The target, UPF0122 protein DWB64_02470 from Eubacteriales: MIEKKLELTLLFDFYGELLTEKQEEVMSLYLIDDYGFVEIGENLSISRQAVYDKIKKSTKMLYDYEDRLGLVKRYNERQLKLMNVVSKLESLRAYQETDGLNDIIEEVQAILSL

The starting binder, a nanobody (VHH): QVQLVETGGGLVQAGGSLRLSCAASGNIDNVIGIGWYRQAPGKQRELVAAIILERDINYADSVQGRFTISRDNAKNAVYLQMNSLTPEDTAVYFCNADDNDDDDDDDDDDYWGQGTQVTVSS

Predicted structure:
């Protein structure tokens, strides 16, 4: 339940600029600011039905972009692989400490934070 | 590939209640929005109540507080409980769900039921 809205927020982060300006505005209020449909409609001077329709269409577009481009999937896969690399480096440091391991671990962790 | 079938319409006196059911013949877990529209004679079809992303609910102003939409995943069904009915609620009520597997963005490819008549007498 909550995971679908969080998943959609990640899609919006990657693909939101591909939406029209009005769609992006509605989705930002809905996903980022966590506004209800009444509040969105009041903010943008549109009906609740129009808010509902825009959220539906924009959501379809975001999933379609991911189905075609896979940017979120690739990001998640890359994050998992880098976390696994950090885990292996930490194990190596615990077994044989060398001067450069801390610097390497910090650099990979900085990449994970991008 | 989703069929929607409405039941529960009929004639009721003002102040009464009805419960509409929408049974789906396919998996509706992945639909973005599912809910109810209505159309009175000579008027445009209007949104009554909908669930989006399986959680967030939107009601028309005219039914807020009187109508309740709910979903039963085990029965693959959506319900509209209508309380405190007035003659202004008289309409054909339609179940609607979006087609989540369609990649054509230009089209209204939603699934619609055939509609069920609700008549509220004074």
């Amino acid at each position: 339940m909550i995971e679908k809205k969080l998943e959609l927020t990640l899609l919006f982060d990657f693909y939101g600029e591909l939406l029209t300006e009005k769609q992006e505005e509605v989705m930002s209020l809905y996903l980022i600011d966590d506004y209800g449909f009444v509040e969105i409609g009041e903010n943008l001077s549109i009906s609740r039905q129009a808010v509902y329709d825009k959220i539906k269409k924009s959501t379809k577009m975001l999933y379609d972009y991911e189905d075609r481009l896979g940017l979120v999937k690739r990001y998640n896969e890359r994050q998992l692989k880098l976390m696994n690399v950090v885990s292996k480096l930490e194990s190596l440091r615990a077994y044989q400490e060398t001067d450069g391991l801390n610097d390497i671990i910090e650099e990979v962790q900085a990449i994970l934070s991008l | 590939q989703v069929q929607l079938v409405e039941t529960g319409g009929g004639l009721v006196q003002a102040g009464g209640s009805l419960r509409l059911s929408c049974a789906a013949s396919g998996n509706i877990d992945n639909v973005i929005g599912i809910g109810w529209y209505r159309q009175a004679p000579g008027k445009q079809r209007e949104l009554v109540a909908a669930i989006i992303l399986e959680r967030d609910i939107n009601y028309a102003d005219s039914v807020q507080g009187r109508f309740t939409i709910s979903r039963d995943n085990a029965k693959n069904a959506v319900y509209l409980q209508m309380n405190s009915l007035t003659p202004e609620d008289t309409a054909v009520y339609f179940c609607n769900a979006d087609d989540n597997d369609d990649d054509d963005d230009d089209d209204d490819d939603d699934y619609w039921g055939q509609g069920t008549q609700v008549t509220v007498s004074s």

The site was mostly helical. The target's Tyr30, Phe37, Tyr52 and Ile55 offered a hydrophobic surface, accompanied by the basic Lys4, Lys5, Arg48, Lys56 and Lys60. The nanobody met it with all three binding loops (CDR1, CDR2 and CDR3) and part of its framework. Residues are numbered sequentially along each chain, without an antibody scheme.

All structures and outcomes were computed, not measured, with binding judged by scoring the interfaces of predicted complexes. Each trial was built on and compared with the best design so far, called the parent.

Trial 1 made the CDR3 replacement D110W, which was predicted to be neutral. The binder's Asp110 had formed a salt bridge with target Lys56, and the tryptophan lay against that lysine instead, as did binder Asp98. Lysine has a hydrocarbon stem as well as a charged tip, so packing may have made up for the lost charge pair. The parent was kept.

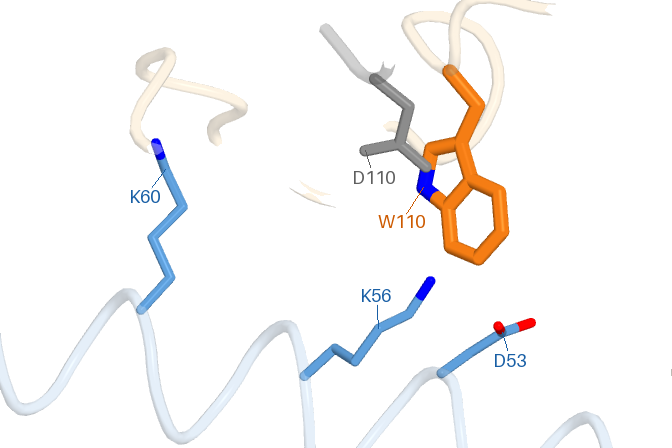
D110W beside target Asp53, Lys56 and Lys60, with the old side chain in gray, the new one in orange and target residues in blue. These views use one predicted model apiece and draw its polar contacts as dashes; a bond that most other predictions lack is treated as absent in the text.

Trial 2 paired D56Q with N58G in CDR2 and came out far behind in the prediction. Binder Asp56 had made a salt bridge to target Lys5 and a hydrogen bond to target Tyr30, while binder Asn58 rested on target Phe37. Removing a charge and a side chain together may have loosened the loop's hold, but the variant could not be placed reliably.

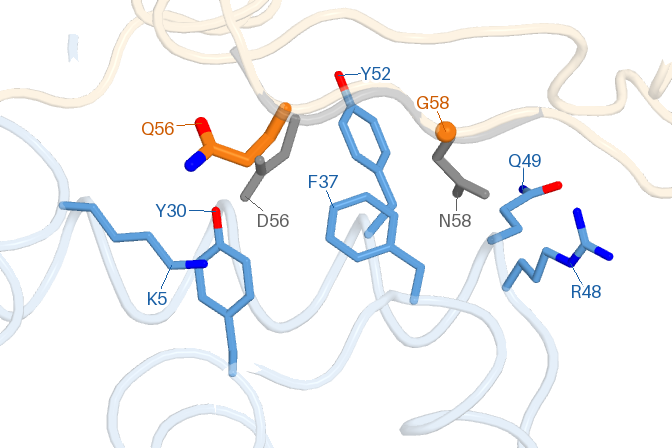
D56Q and N58G laid onto the parent's pose, near target Lys5, Tyr30 and Phe37.

In trial 3, I32E in CDR1 was predicted to be deleterious. The isoleucine had nestled against target Lys56, Thr59 and Lys60. Glutamate might seem a natural partner for two lysines, yet no dependable pose emerged, suggesting that nonpolar contact with their stems mattered more here than charge.

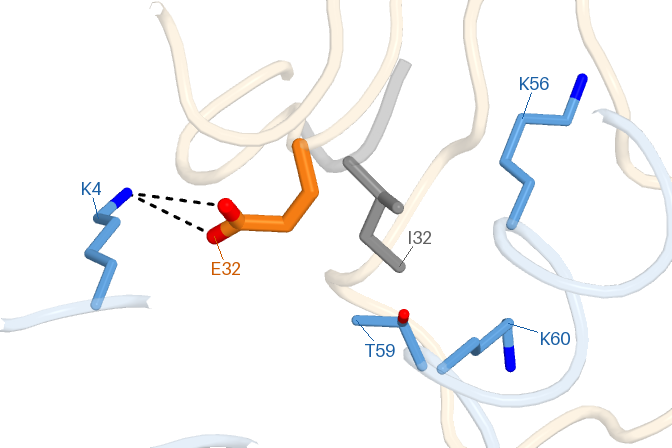
I32E with target Lys4, Lys56, Thr59 and Lys60.

Trial 4, I51L in CDR2, came out level in the prediction. The isoleucine had only grazed target Tyr52, and the leucine made no consistent contact, so there was probably little to gain or lose. The replacement was not carried forward.

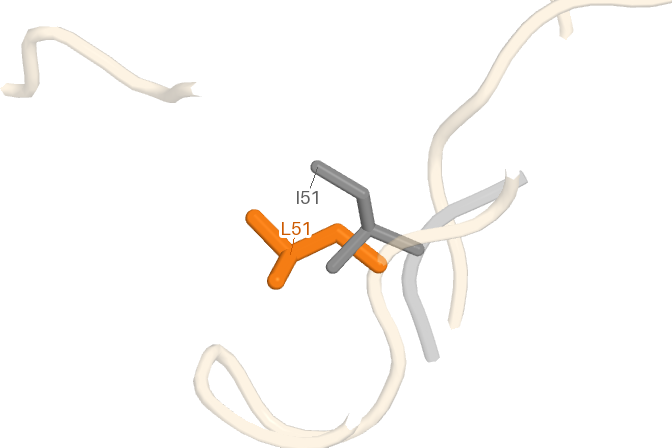
I51L, with no target residue near enough to draw.

Trial 5 combined D29E, I32W and D99W, and underperformed in silico. In the parent's CDR1, Asp29 had brushed target Lys4 and Ile32 had lain along target Lys56, Thr59 and Lys60. In its CDR3, Asp99 had made a backbone hydrogen bond to that same Lys60. Two tryptophans may have crowded this stretch, though the pose was too uncertain to tell.

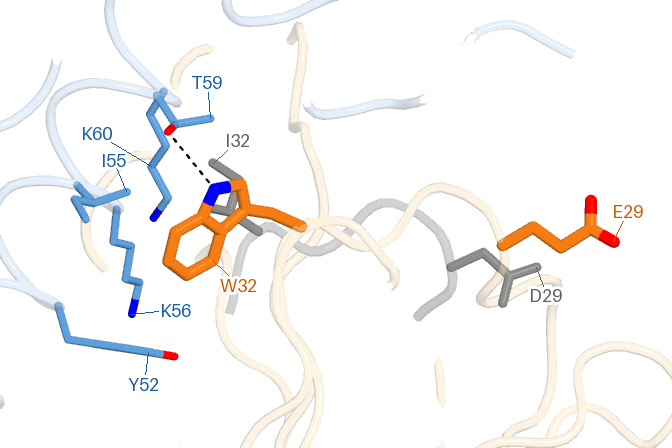
I32W and D29E, with target Lys56, Thr59 and Lys60 among the residues drawn.

Trial 6 introduced I52R, Y59V and D103S, which together were predicted to weaken binding. Binder Ile52 had sat among target Phe37, Tyr52, Ile55 and Lys56. Binder Tyr59 had made a backbone hydrogen bond to target Arg48, and binder Asp103 a salt bridge to target Arg68. Putting arginine in a hydrophobic spot beside a lysine was plausibly costly, but three changes and an unsettled pose left the cause open.

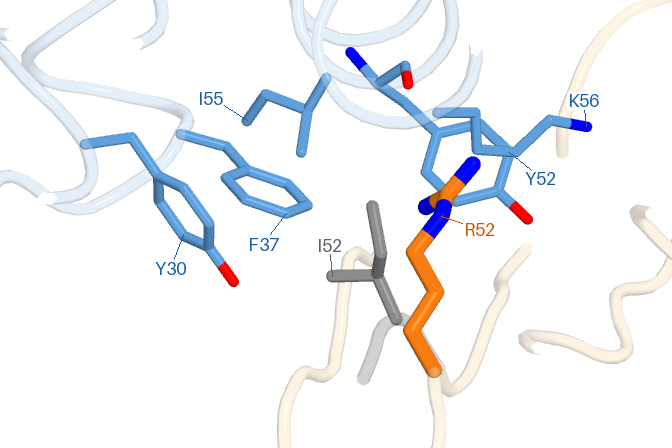
I52R overlaid on the parent's pose, among target Tyr30, Phe37, Tyr52, Ile55 and Lys56.

With L53W and N96Q, trial 7 was far inferior by the score. Leu53 in CDR2 had contacted target Leu8 and Tyr30, whereas Asn96 in CDR3 scarcely reached target Lys56. The bulky indole is the likelier culprit, although it was not tested alone and the complex was not modelled with confidence.

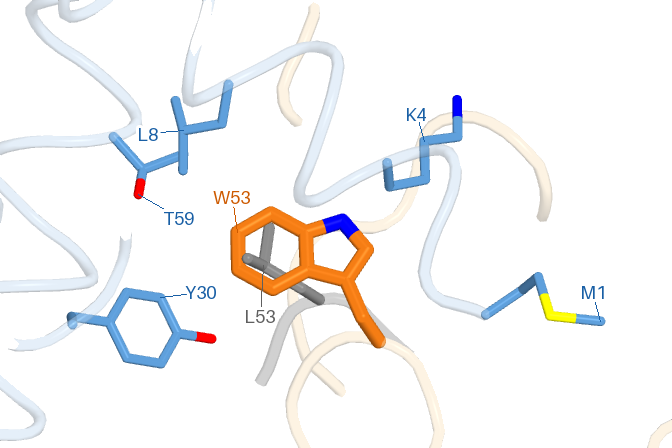
L53W near target Lys4, Leu8 and Tyr30.

Trial 8 made the single CDR2 replacement I52F, which was predicted to strengthen binding greatly. Phenylalanine kept the isoleucine's contacts with target Phe37, Tyr52, Ile55 and Lys56 and also reached Tyr30 and Thr59. The larger, flat ring probably filled this aromatic pocket more completely. The pose shifted too: binder Val31 gained a backbone hydrogen bond to target Lys4, binder Asp99 lost its bond to target Lys60, and binder Leu53 moved from target Leu8 to Lys5. This design became the parent.

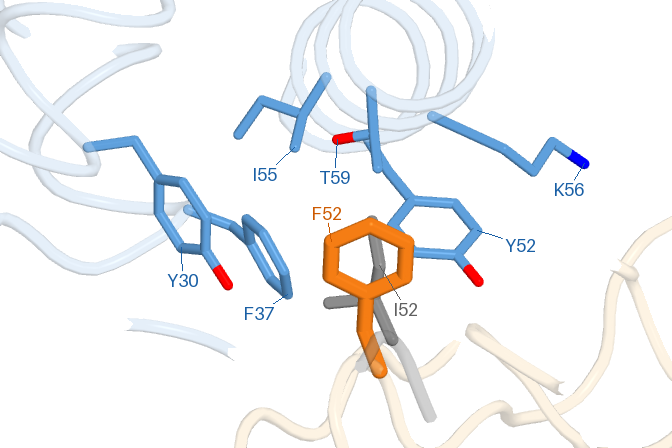
I52F among target Tyr30, Phe37, Tyr52, Ile55, Lys56 and Thr59.

Trial 9 brought in I57L, N100R and D104Y, and outperformed the parent in silico. In CDR3, Asp104 had had no stable partner, but Tyr104 spread across target Lys57, Lys60, Met61 and Asp64. Binder Arg100 kept the asparagine's contact with target Tyr63 and added a salt bridge to target Glu7. Position 57 in CDR2 still only skimmed target Phe37, so the CDR3 changes seem the likelier source of the gain. All three were carried forward.

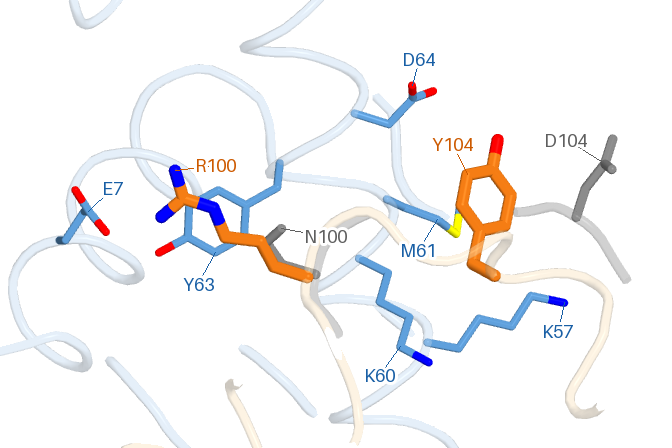
D104Y and N100R, with the old binder laid onto the new pose, near target Glu7, Lys57, Lys60, Met61, Tyr63 and Asp64.

In trial 10, the CDR2 pair L57W and Y59T came out behind in the prediction. Binder Trp57 made hardly any contact with target Phe37, like the leucine before it, and binder Thr59 preserved the backbone hydrogen bond to target Arg48. Binder Asp29 lost a backbone bond to target Lys4, but the contacts at the edited positions did not explain the result.

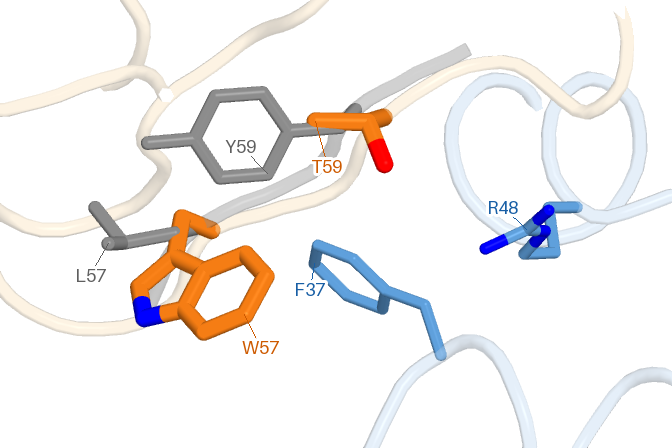
Y59T and L57W beside target Phe37 and Arg48.

Trial 11 tested F52Y, Y59W and D98N, a set predicted to be strongly deleterious. It added a hydroxyl to the binder's pocket-filling ring, enlarged the residue bonded to target Arg48, and removed the charge through which binder Asp98 had paired with target Lys56 and Lys60. Any of these could have contributed, and no trustworthy pose was obtained.

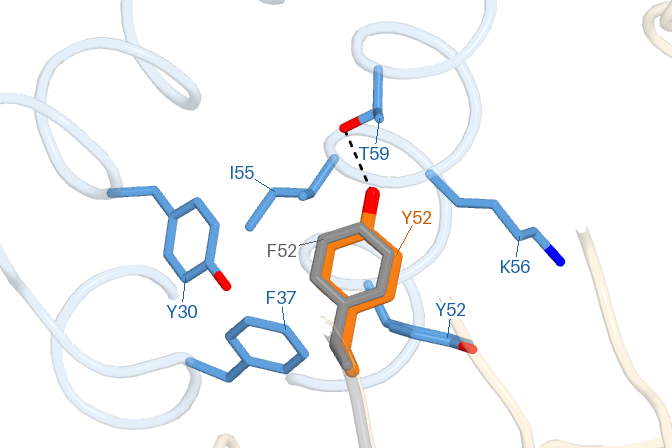
F52Y with target Tyr30, Phe37, Tyr52, Ile55, Lys56 and Thr59.

Trial 12, I32L with Y59W, underperformed by a wide margin in silico. Binder Leu32 touched target Thr59 but no longer Lys60, hinting that the branching of isoleucine fitted better. Binder Trp59 retained the backbone bond to target Arg48, while its neighbour Asn58 gained a hydrogen bond to that arginine's backbone but stopped packing against target Arg48 and Tyr52. The two replacements' effects could not be separated.

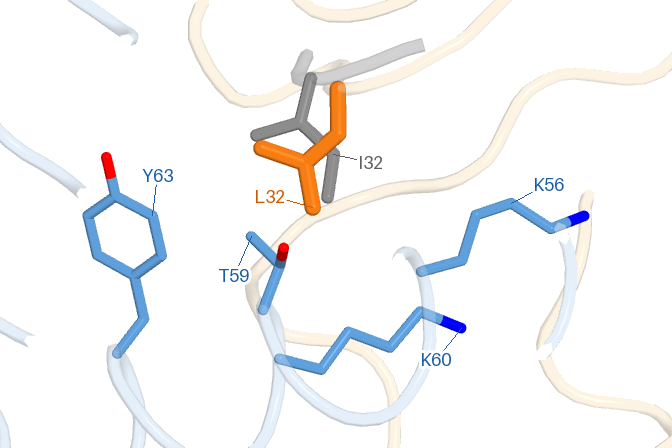
I32L beside target Lys56, Thr59, Lys60 and Tyr63.

Trial 13 joined R55I to the reversion Y104D and was predicted to weaken binding sharply. In CDR2, position 55 traded a salt bridge with target Glu3 for packing against target Lys5. In CDR3, the restored aspartate held none of the tyrosine's contacts. This fits a useful role for binder Tyr104, though R55I may have shared in the loss.

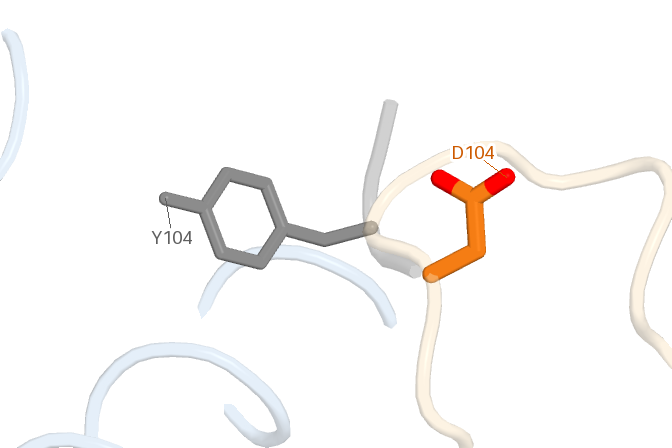
Y104D, with the old binder laid onto the new pose and no target residue close enough to draw.

Trial 14 made D56S alone, and the variant was inferior by the score. In CDR2, the serine still hydrogen-bonded to target Tyr30 and touched both that ring and target Phe37, but the salt bridge to target Lys5 was gone. The aspartate's charge therefore appeared to matter, although binder Asp29 and Asn58 each lost a contact as well.

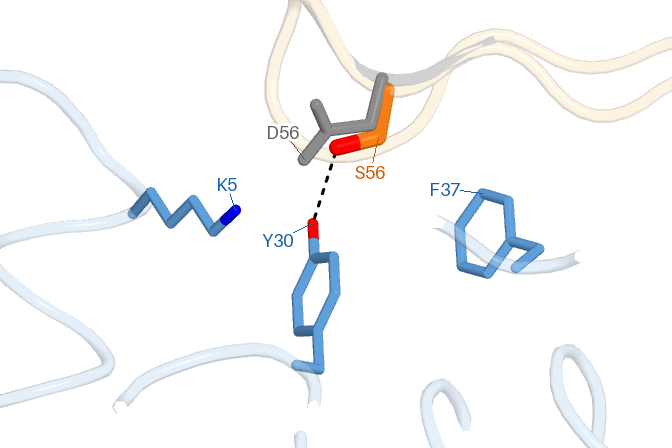
D56S with target Lys5, Tyr30 and Phe37.

In trial 15, F52M was predicted to be deleterious. Methionine reached target Phe37, Tyr52, Ile55 and Lys56 but missed Tyr30 and Thr59, just as the original isoleucine had. Being hydrophobic was apparently not enough to match a broad, rigid ring.

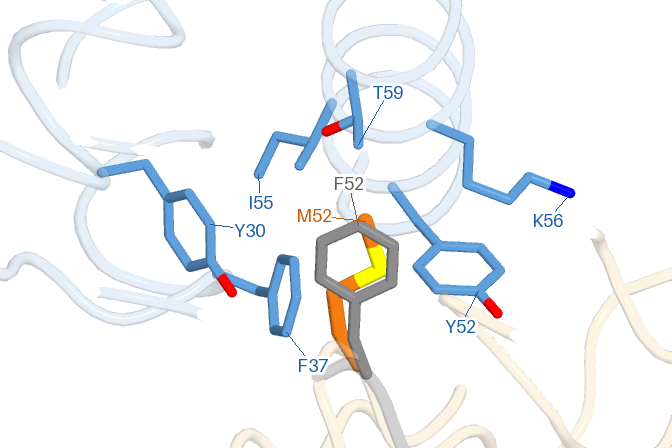
F52M among target Tyr30, Phe37, Tyr52, Ile55, Lys56 and Thr59.

Trial 16 enlarged two CDR2 residues through A50L and Y59W, and fell far behind in the prediction. Binder Leu50 touched target Tyr52 as the alanine had, and binder Trp59 added packing against target Phe37 and Arg48. However, framework Leu47 lost its packing against target Gln49 and Tyr52. The added bulk may have bought new contacts at the expense of a close fit nearby.

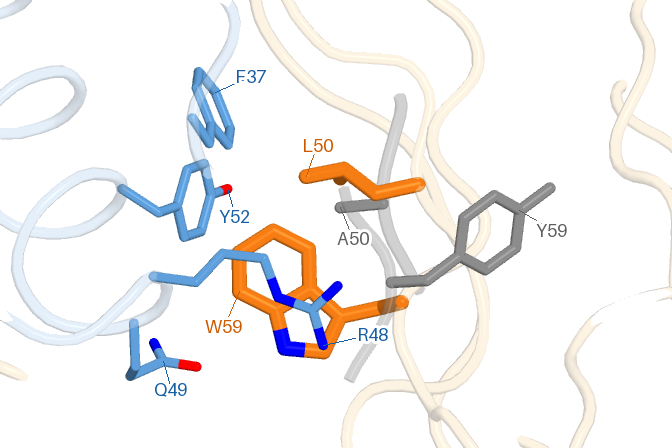
Y59W and A50L near target Phe37, Arg48, Gln49 and Tyr52.

Trial 17 took F52Y by itself, and it underperformed in silico. The new ring kept most of the phenylalanine's contacts and even formed a hydrogen bond to target Thr59. Elsewhere, binder Ile32, Gln64 and Asp98 lost interactions with target Lys60, Arg48 and Lys56, respectively. Making room for the hydroxyl and stripping it of water may have cost more than the new bond returned.

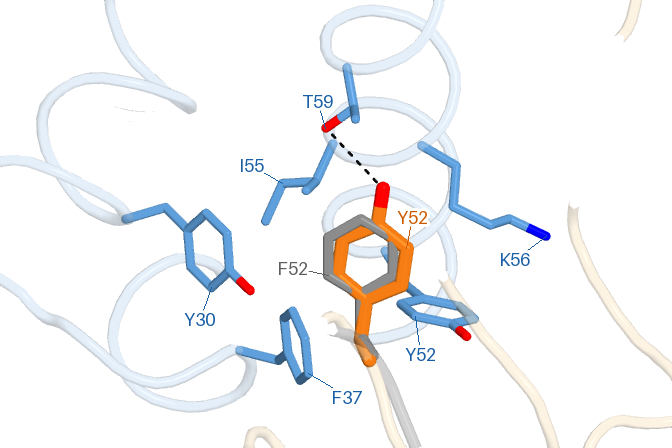
F52Y beside target Tyr30, Phe37, Tyr52, Ile55, Lys56 and Thr59.

Trial 18 combined N58Y with D98S and was predicted to be beneficial. In CDR2, Tyr58 kept the asparagine's contacts with target Phe37, Arg48 and Tyr52 and extended to Gln49, plausibly because a ring lies well against aromatic and arginine side chains. In CDR3, Ser98 gave up salt bridges to target Lys56 and Lys60 but hydrogen-bonded to Lys56, which also gained a salt bridge from binder Asp110. Framework Leu47 picked up a backbone bond to target Gln49. Neither replacement was tested alone, and both passed into the new parent.

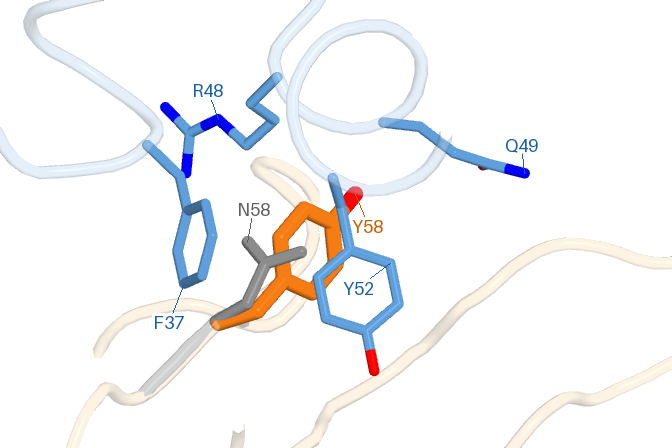
N58Y with target Phe37, Arg48, Gln49 and Tyr52.

In trial 19, F52Q with Y58W was greatly inferior by the score. Of the phenylalanine's partners, binder Gln52 retained only target Phe37 and Ile55. Binder Trp58 kept the tyrosine's contacts and added a hydrogen bond to the backbone of target Arg48, although framework contacts with target Arg48 and Gln49 were lost. A polar side chain underfilling the pocket seems the likelier cause.

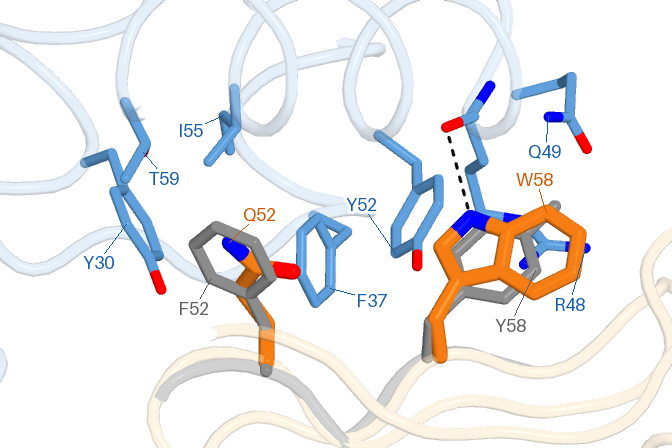
F52Q and Y58W among target Tyr30, Phe37, Arg48, Gln49, Tyr52, Ile55 and Thr59.

The best design overall came from trial 18 and carried I52F, I57L, N58Y, D98S, N100R and D104Y. It came out far ahead of the starting nanobody in the prediction, with a confidently modelled interface.

Its sequence: QVQLVETGGGLVQAGGSLRLSCAASGNIDNVIGIGWYRQAPGKQRELVAAIFLERDLYYADSVQGRFTISRDNAKNAVYLQMNSLTPEDTAVYFCNASDRDDDYDDDDDDYWGQGTQVTVSS

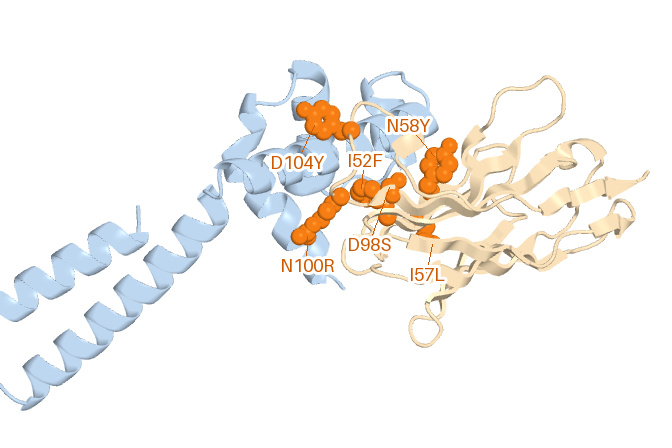
The final complex, with the target in pale blue, the binder in pale orange and the side chains that differ from the start as orange spheres.

Against this target, the predictions most clearly favored phenylalanine at binder position 52, in the pocket lined by target Tyr30, Phe37, Tyr52 and Ile55. Isoleucine, methionine and tyrosine each did less well there. They also favored aspartate over serine at binder position 56, facing target Lys5, and isoleucine over glutamate at binder position 32. On the evidence of combined replacements, they preferred a binder with Tyr58 against target Phe37 and Arg48, Tyr104 across target Lys57 to Asp64, Arg100 paired with target Glu7, and Ser98 beside target Lys56.

The predictions argued against polar or charged residues at binder position 52. Extra bulk at binder positions 32, 50 and 53 and replacements of binder Tyr59 also look best avoided, though these were tried only in combination. Overall, the favored binder set well-fitted aromatic rings on the target's helices and kept acidic partners for the lysines and arginine around them.